User: Which surface of Chondrus crispus flavodoxin does this 77-residue minibinder cover?

Target: KIGIFFSTSTGNTTEVADFIGKTLGAKADAPIDVDDVTDPQALKDYDLLFLGAPTWNTGADTERSGTSWDEFLYDKLPEVDMKDLPVAIFGLGDAEGYPDNFCDAIEEIHDCFAKQGAKPVGFSNPDDYDYEESKSVRDGKFLGLPLDMVNDQIPMEKRVAGWVEAVVSETGV

Starting binder: HRRRRRRRKRRKKERLLRLRIARARAEKQQSAEQLAAVPDSDDGADEKERRRLRRLIKHNQFQIEYSQRRLREVLQQ

This is the structural model for those sequences.
């Protein structure tokens, strides 16, 4: 059973989350905005989590998103032992407007979930977009799937569908 | 020439950072105006909207401060 959890600013993250749910069909529950999660222990009901975030790039140490991820990551998630639960993270970015903070949300989510014992999966090629810097590049890999829906250089649906299939294959779920 | 190319790159980064600061200031002001317009009520929907707008104000304030710091670094003052 696959869970999809996200937060959104402008609705683009919701659109991607909905497309992931459609692609997975019966394997996944309907996507859930983290603002609607009352009991964070519910995340442990799944065999694989897809996690999604809108663009954020404030340079702050914590609560960097301006979305409900701010409360979830630092107030709720620490209550949950995620031991070995696979998590695959997608994040929106703007390679032209924020080239030195491209999809930085992925790193913040990755480190918060890994601290609770989750197993990050779904790393991707860091060279798909033309940006300058990202906190989400580590050891030559992007820590999830970056998506630039502002500049529309790579079609979202084909990119996301291929990634989802690769993550399902990687985890055997 | 390498010096001219470096000056063009620095000016482009400076312009981008100034645009980010201006955008964040405008978005912060817009969110503050929207927050002031939310009814003074105990309604759950109004409280959720106030929480959303406070997050946006805080987010844009951090963006301003971060971008100002990066701009100072670029200018090498």
């Amino acid at each position: 059973k696959i869970g999809i959890f996200f937060s959104t600013s402008t609705g683009n993250t919701t659109e991607v989350a909905d497309f992931i749910g459609k692609t997975l069909g019966a394997k996944a529950d309907a996507p859930i905005d983290v603002d609607d999660v009352t009991d964070p222990q519910a995340l442990k009901d799944y065999d694989l989590l897809f996690l999604g975030a809108p663009t954020w790039n404030t340079g702050a140490d914590t609560e960097r998103s301006g979305t409900s991820w701010d409360e979830f990551l630092y107030d709720k998630l620490p209550e949950v032992d995620m031991k070995d639960l696979p998590v695959a993270i997608f994040g929106l970015g703007d390679a032209e407007g924020y080239p030195d903070n491209f999809c930085d949300a992925i790193e913040e989510i990755h480190d918060c979930f890994a601290k609770q014992g989750a197993k990050p999966v779904g790393f991707s090629n860091p060279d798909d977009y033309d940006y300058e810097e990202s906190k989400s590049v580590r050891d030559g890999k992007f820590l999830g799937l970056p998506l630039d829906m502002v500049n529309d250089q790579i079609p979202m649906e084909k990119r996301v569908a291929g990634w989802v299939e690769a993550v399902v294959s990687e985890t055997g779920v | 020439h390498r010096r001219r190319r470096r000056r063009r790159k620095r000016r482009k980064k400076e312009r981008l950072l100034r645009l980010r600061i201006a955008r964040a200031r405008a978005e912060k002001q817009q969110s503050a105006e929207q927050l002031a317009a939310v009814p003074d009520s105990d309604d759950g929907a109004d409280e959720k909207e106030r929480r959303r707008l406070r997050r946006l104000i805080k987010h844009n304030q951090f963006q301003i401060e971060y971008s100002q710091r990066r701009l100072r670094e670029v200018l090498q003052q």

Advisor: It covers an acidic surface made largely of loops. Binder helix 2 runs from target D35 and D36 along the loop containing W56 and T58, while helix 1 meets target Y98 and P99. All structures and binding effects here are model predictions, so experiments might show something different.

User: Does R23D with H59M and Y66F improve or worsen binding?

Advisor: It worsens predicted binding. In the starting binder, R23 grazes target Y98, H59 rests against the W56 loop, and Y66 hydrogen-bonds to target N101. The variant cannot be placed reliably on the target, so there are no new contacts to explain the loss.

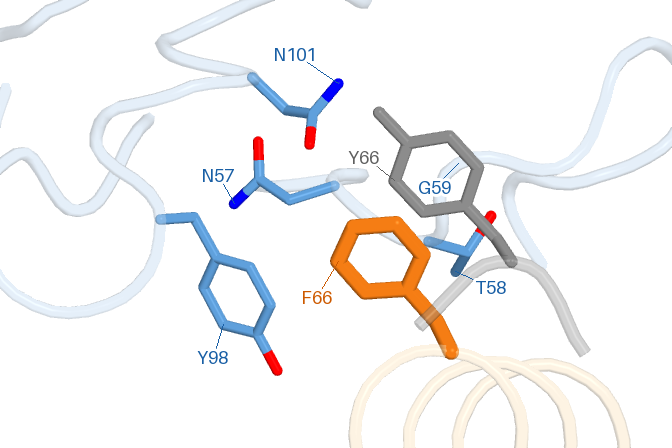
Binder Y66F near target N57, T58, G59, Y98 and N101, with the old side chain gray, the new one orange and target residues blue. Dashes in these pictures mark polar contacts in a single prediction; a bond that most other predictions lack is treated as absent in the text.

User: If R20Q and L56M go in, is the complex more or less stable?

Advisor: More stable, as modelled, and this becomes the current lead. Binder Q20 stays against target Y98 but hydrogen-bonds to the G97 backbone, where arginine bonds to target N101. Binder position 56 goes from brushing target G66 to brushing S9 and T10. Binder K13 also gains a salt bridge to target D100, and binder R52 a hydrogen bond to the target's S9 backbone. These polar links may explain the gain, though neither substitution is tested alone.

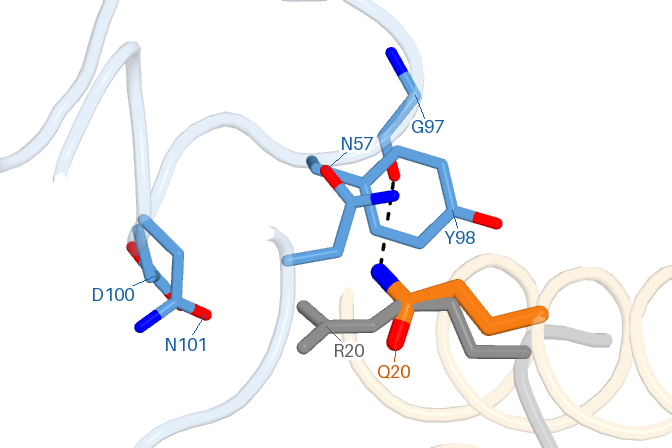
Binder R20Q near target G97, Y98, D100 and N101.

User: Is E27M with D40G and E73R a gain or a loss?

Advisor: A large predicted loss. None of these binder positions holds a steady target contact before or after, so the effect seems indirect. Binder K48 and R51 lose their salt bridges to target D36 and D35, respectively. Glycine might loosen the binder's loop, but the contacts do not establish that.

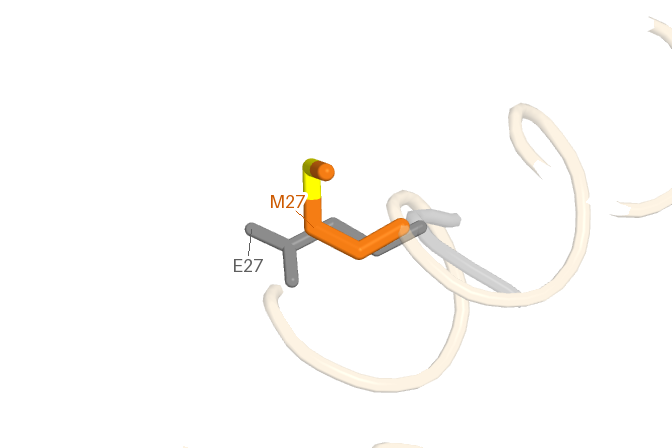
Binder E27M, with the old binder overlaid on the new pose and no target residue near enough to draw.

User: Do R23D and H59M improve complementarity at the interface?

Advisor: No, computed binding worsens. Binder R23 forms a salt bridge with target D94 in the current lead, whereas D23 only skims target Y98. Binder M59 keeps histidine's contact with target G66 and adds W56, but binder R55 lets go of target D35. The lost charge pairs may outweigh the extra packing in this background.

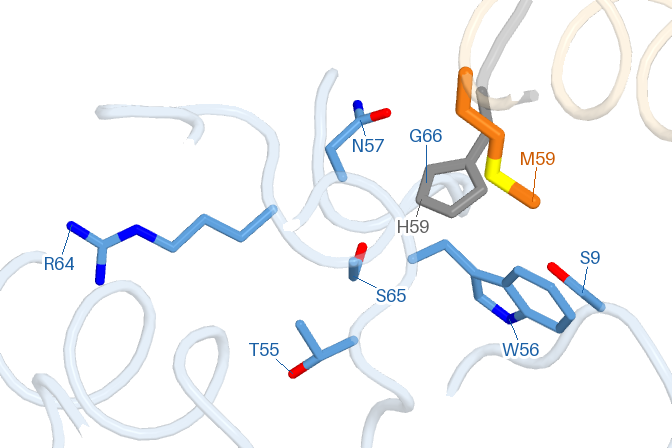
Binder H59M near target W56, N57, S65 and G66.

User: Should L16W with K48R be considered a gain-of-binding variant?

Advisor: No, it is predicted to lose binding. Binder L16 sits against target P99, while the bulkier tryptophan only grazes G97 and Y98. Binder position 48 keeps its bridge to target D36 and trades D33 for D35. The pose shifts, and binder K13 and Q20 lose their links to the target's Y98 loop, perhaps because tryptophan fits poorly there.

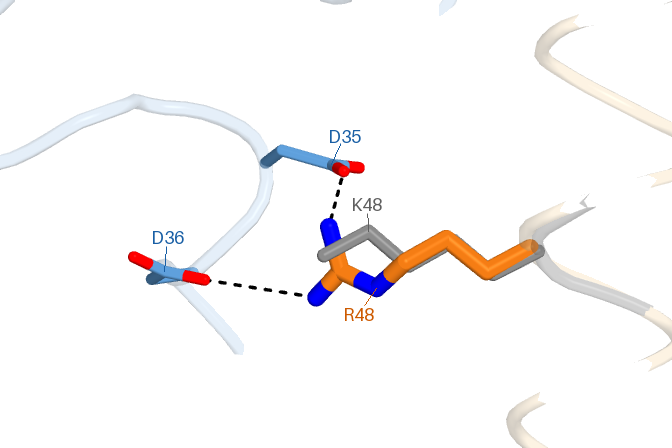
Binder K48R beside target D35 and D36, with the old binder overlaid on the new pose.

User: Can you tell me whether R23F, R55K and H59N improve or worsen binding?

Advisor: They worsen predicted binding greatly. Binder F23 cannot replace arginine's salt bridge to target D94, and K55 keeps the bridge to target D35 but drops E71. Binder N59 adds hydrogen bonds to target S9 and the T67 backbone, yet the pose moves and binder R51 separates from target D35. Weaker charge pairing is a plausible cause.

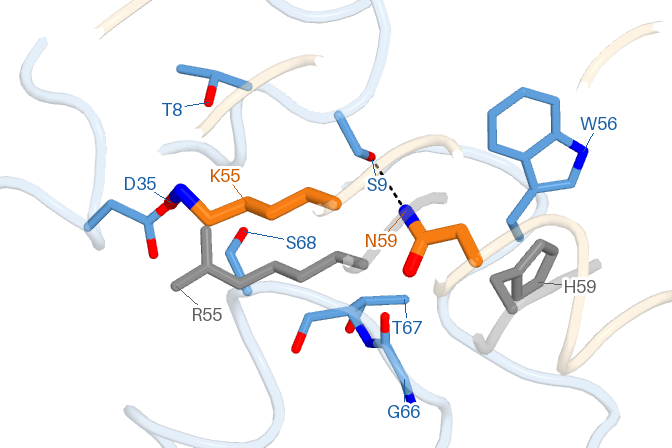
Binder H59N and R55K near target S9, D35, W56, T67 and S68.

User: With H59R, Q63H and Y66Q, would the complex be more or less stable?

Advisor: Less stable, by prediction. Binder R59 and H63 gain hydrogen bonds to target S9 and N57, respectively. However, binder Y66 lies against target T58 and G59, and glutamine hardly reaches T58. The new bonds may not compensate for losing that broad ring.

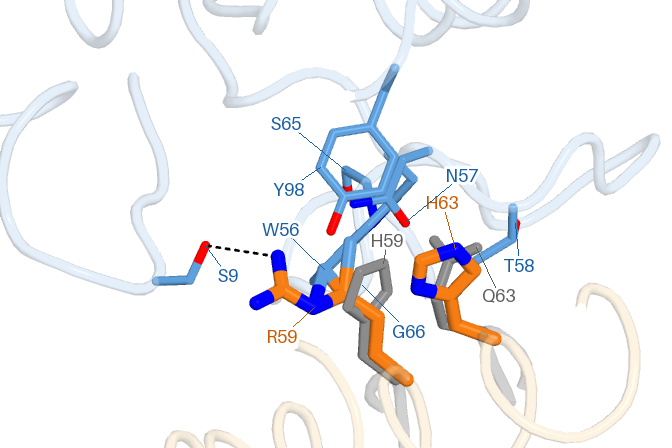
Binder H59R and Q63H near target S9, W56, N57, T58 and Y98.

User: Is the L19R, E27M and N60S variant a gain or a loss, in your view?

Advisor: A predicted gain, and it becomes the current lead. None of the replaced residues has a steady target contact. Now binder S60 settles against target W56 and binder M27 lightly touches it, while R19 still has no lasting partner. Binder M56 also meets that ring. A smaller side chain at 60 and an uncharged one at 27 may accommodate the tryptophan better, although E27M also appears in an earlier losing variant.

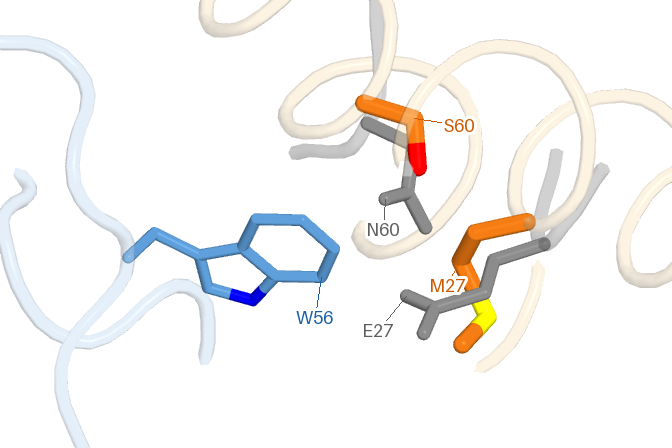
Binder N60S and E27M beside target W56.

User: Do Q20I and M27L make the interface more complementary?

Advisor: No, modelled binding falls sharply. Binder L27 makes fuller contact with target W56, and I20 still touches target Y98, but isoleucine's side chain cannot make glutamine's hydrogen bond to the G97 backbone. That loss may contribute, along with broken salt bridges from binder K48 to target D33 and binder R55 to target D35.

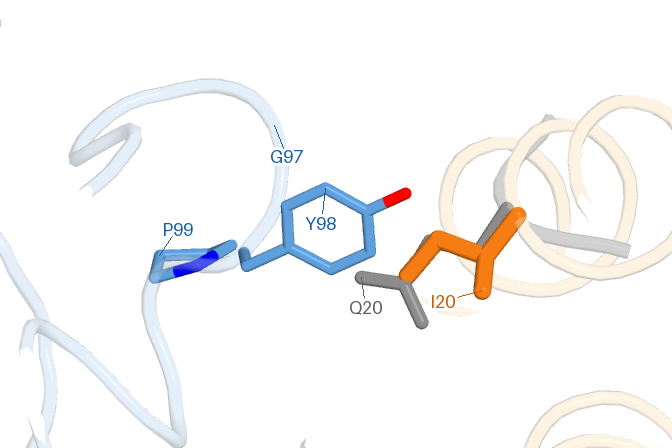
Binder Q20I near target G97, Y98 and P99.

User: Does R23E with H59M and Y66H count as a gain-of-binding variant?

Advisor: No, it is expected to bind far more weakly. Binder E23 hydrogen-bonds to target Y98 but puts negative charge near D94, which probably repels it. Binder M59 gives up histidine's hydrogen bonds to target D70 and the E63 backbone. Binder H66 swaps packing against target T58 for a backbone hydrogen bond, and binder R55 loses target D35.

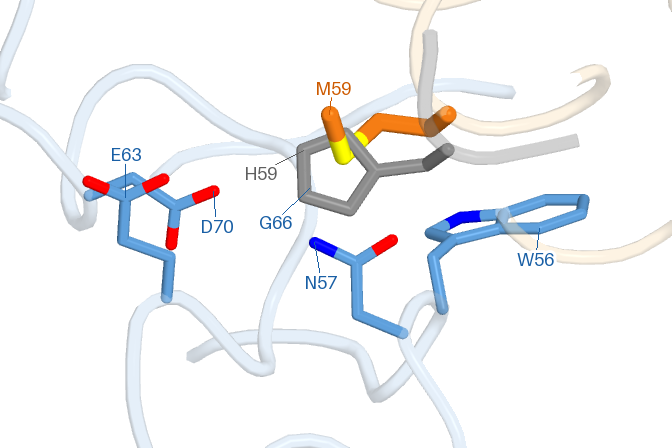
Binder H59M near target W56, N57, E63, G66 and D70.

User: Do M56L and Y66H improve binding or worsen it?

Advisor: They worsen it in the prediction. Binder position 56 leaves target W56 for S9, and H66 retains tyrosine's packing against target G59 but not T58. Binder H59 also slips off target W56, suggesting poorer coverage of this loop.

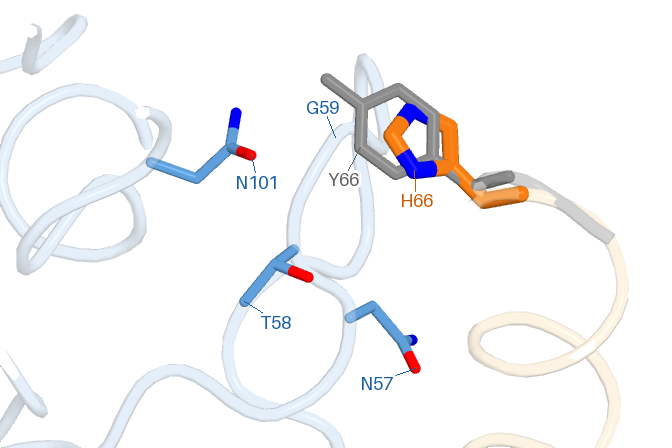
Binder Y66H near target N57, T58, G59 and N101.

User: If R23D, H59M and R70K go in, is the complex more or less stable?

Advisor: More stable, as computed, making this the current lead. Binder D23 only grazes target Y98, much as arginine does. Binder M59 keeps target W56 and G66 but sheds histidine's hydrogen bonds, and K70 loses arginine's bridge to target D100. Binder M27 closes onto target W56 as binder S60 leaves it. These contacts do not readily explain the gain. Since R23D with H59M loses earlier, the difference may lie in R70K or the newer background, where binder R23 already lacks its bridge to target D94.

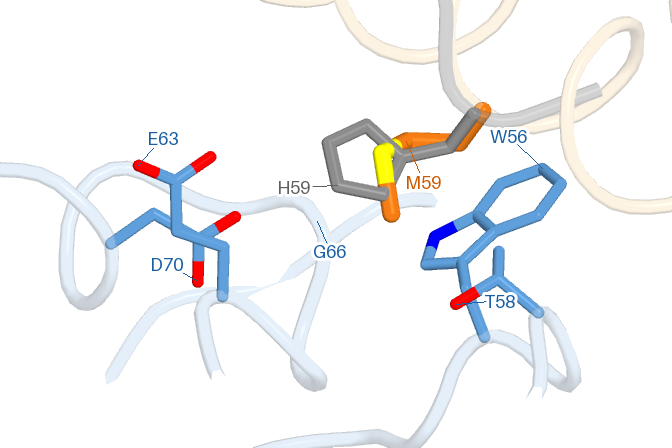
Binder H59M near target W56, T58, E63, G66 and D70.

User: Is R15K with M59H and R69E a gain or a loss for binding?

Advisor: A large loss, as modelled. Binder positions 15 and 69 have no steady target contact either way. Restoring binder H59 recovers its hydrogen bond to target D70, but binder M27 and M56 leave target W56, and binder F62 leaves target T58. Lost packing could matter, as could a less positive binder facing an acidic target.

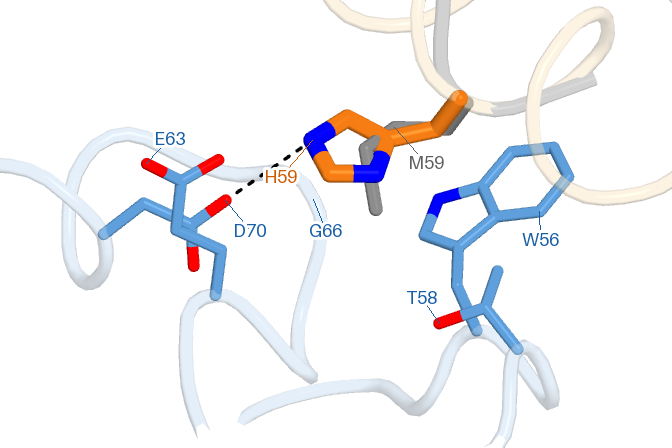
Binder M59H near target W56, T58, E63, G66 and D70.

User: Do R52Y, R55Q and M56T improve complementarity?

Advisor: No, predicted binding worsens. Binder Y52 preserves the hydrogen bond to the target's S9 backbone, and T56 still meets target W56. Neutral binder Q55, however, rests on target G66 without arginine's salt bridges to D35 and E71, a likely cost on this surface.

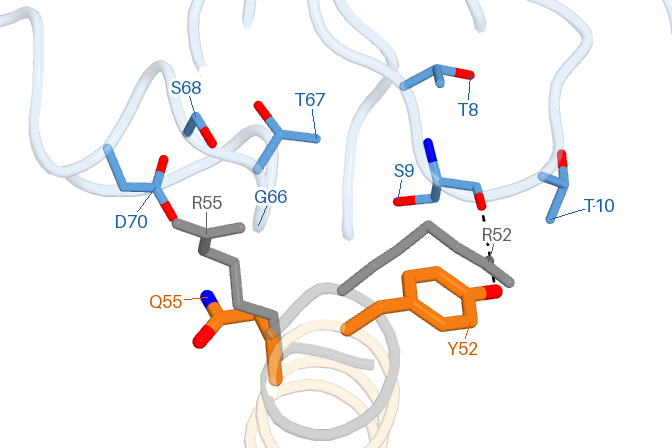
Binder R55Q and R52Y near target S9, G66, T67 and S68.

User: Which design is best overall, and what does this target want from a binder?

Advisor: The best carries L19R, R20Q, R23D, E27M, L56M, H59M, N60S and R70K. It is predicted to bind far better than the start, with a confidently modelled interface.

Final binder: HRRRRRRRKRRKKERLLRRQIADARAMKQQSAEQLAAVPDSDDGADEKERRRLRRMIKMSQFQIEYSQRKLREVLQQ

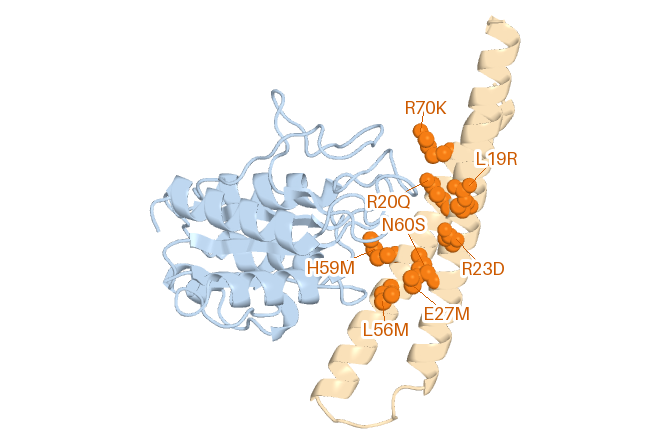
The final complex, with the target pale blue, the binder pale orange and side chains that differ from the start as orange spheres.

The predictions favor positive side chains facing the target's acids: binder K48, R51 and R55 at the patch of target D33, D35, D36 and E71, and binder K13 at target D100. Around target W56, they favor flexible nonpolar side chains, here binder M27, M56 and M59, although the value of M59 depends on its context. Aromatic binder F62 and Y66 cover target T58, and binder L16 fits against target P99. Polar binder Q20, R52 and Q63 hydrogen-bond to the target backbone at G97, S9 and N57, respectively.

The predictions disfavor variants that replace binder R55 or Y66, put tryptophan at 16, remove the hydrogen-bonding group at 20, or bring glutamate close to target D94. Because every variant combines substitutions, these preferences for single positions remain inferences.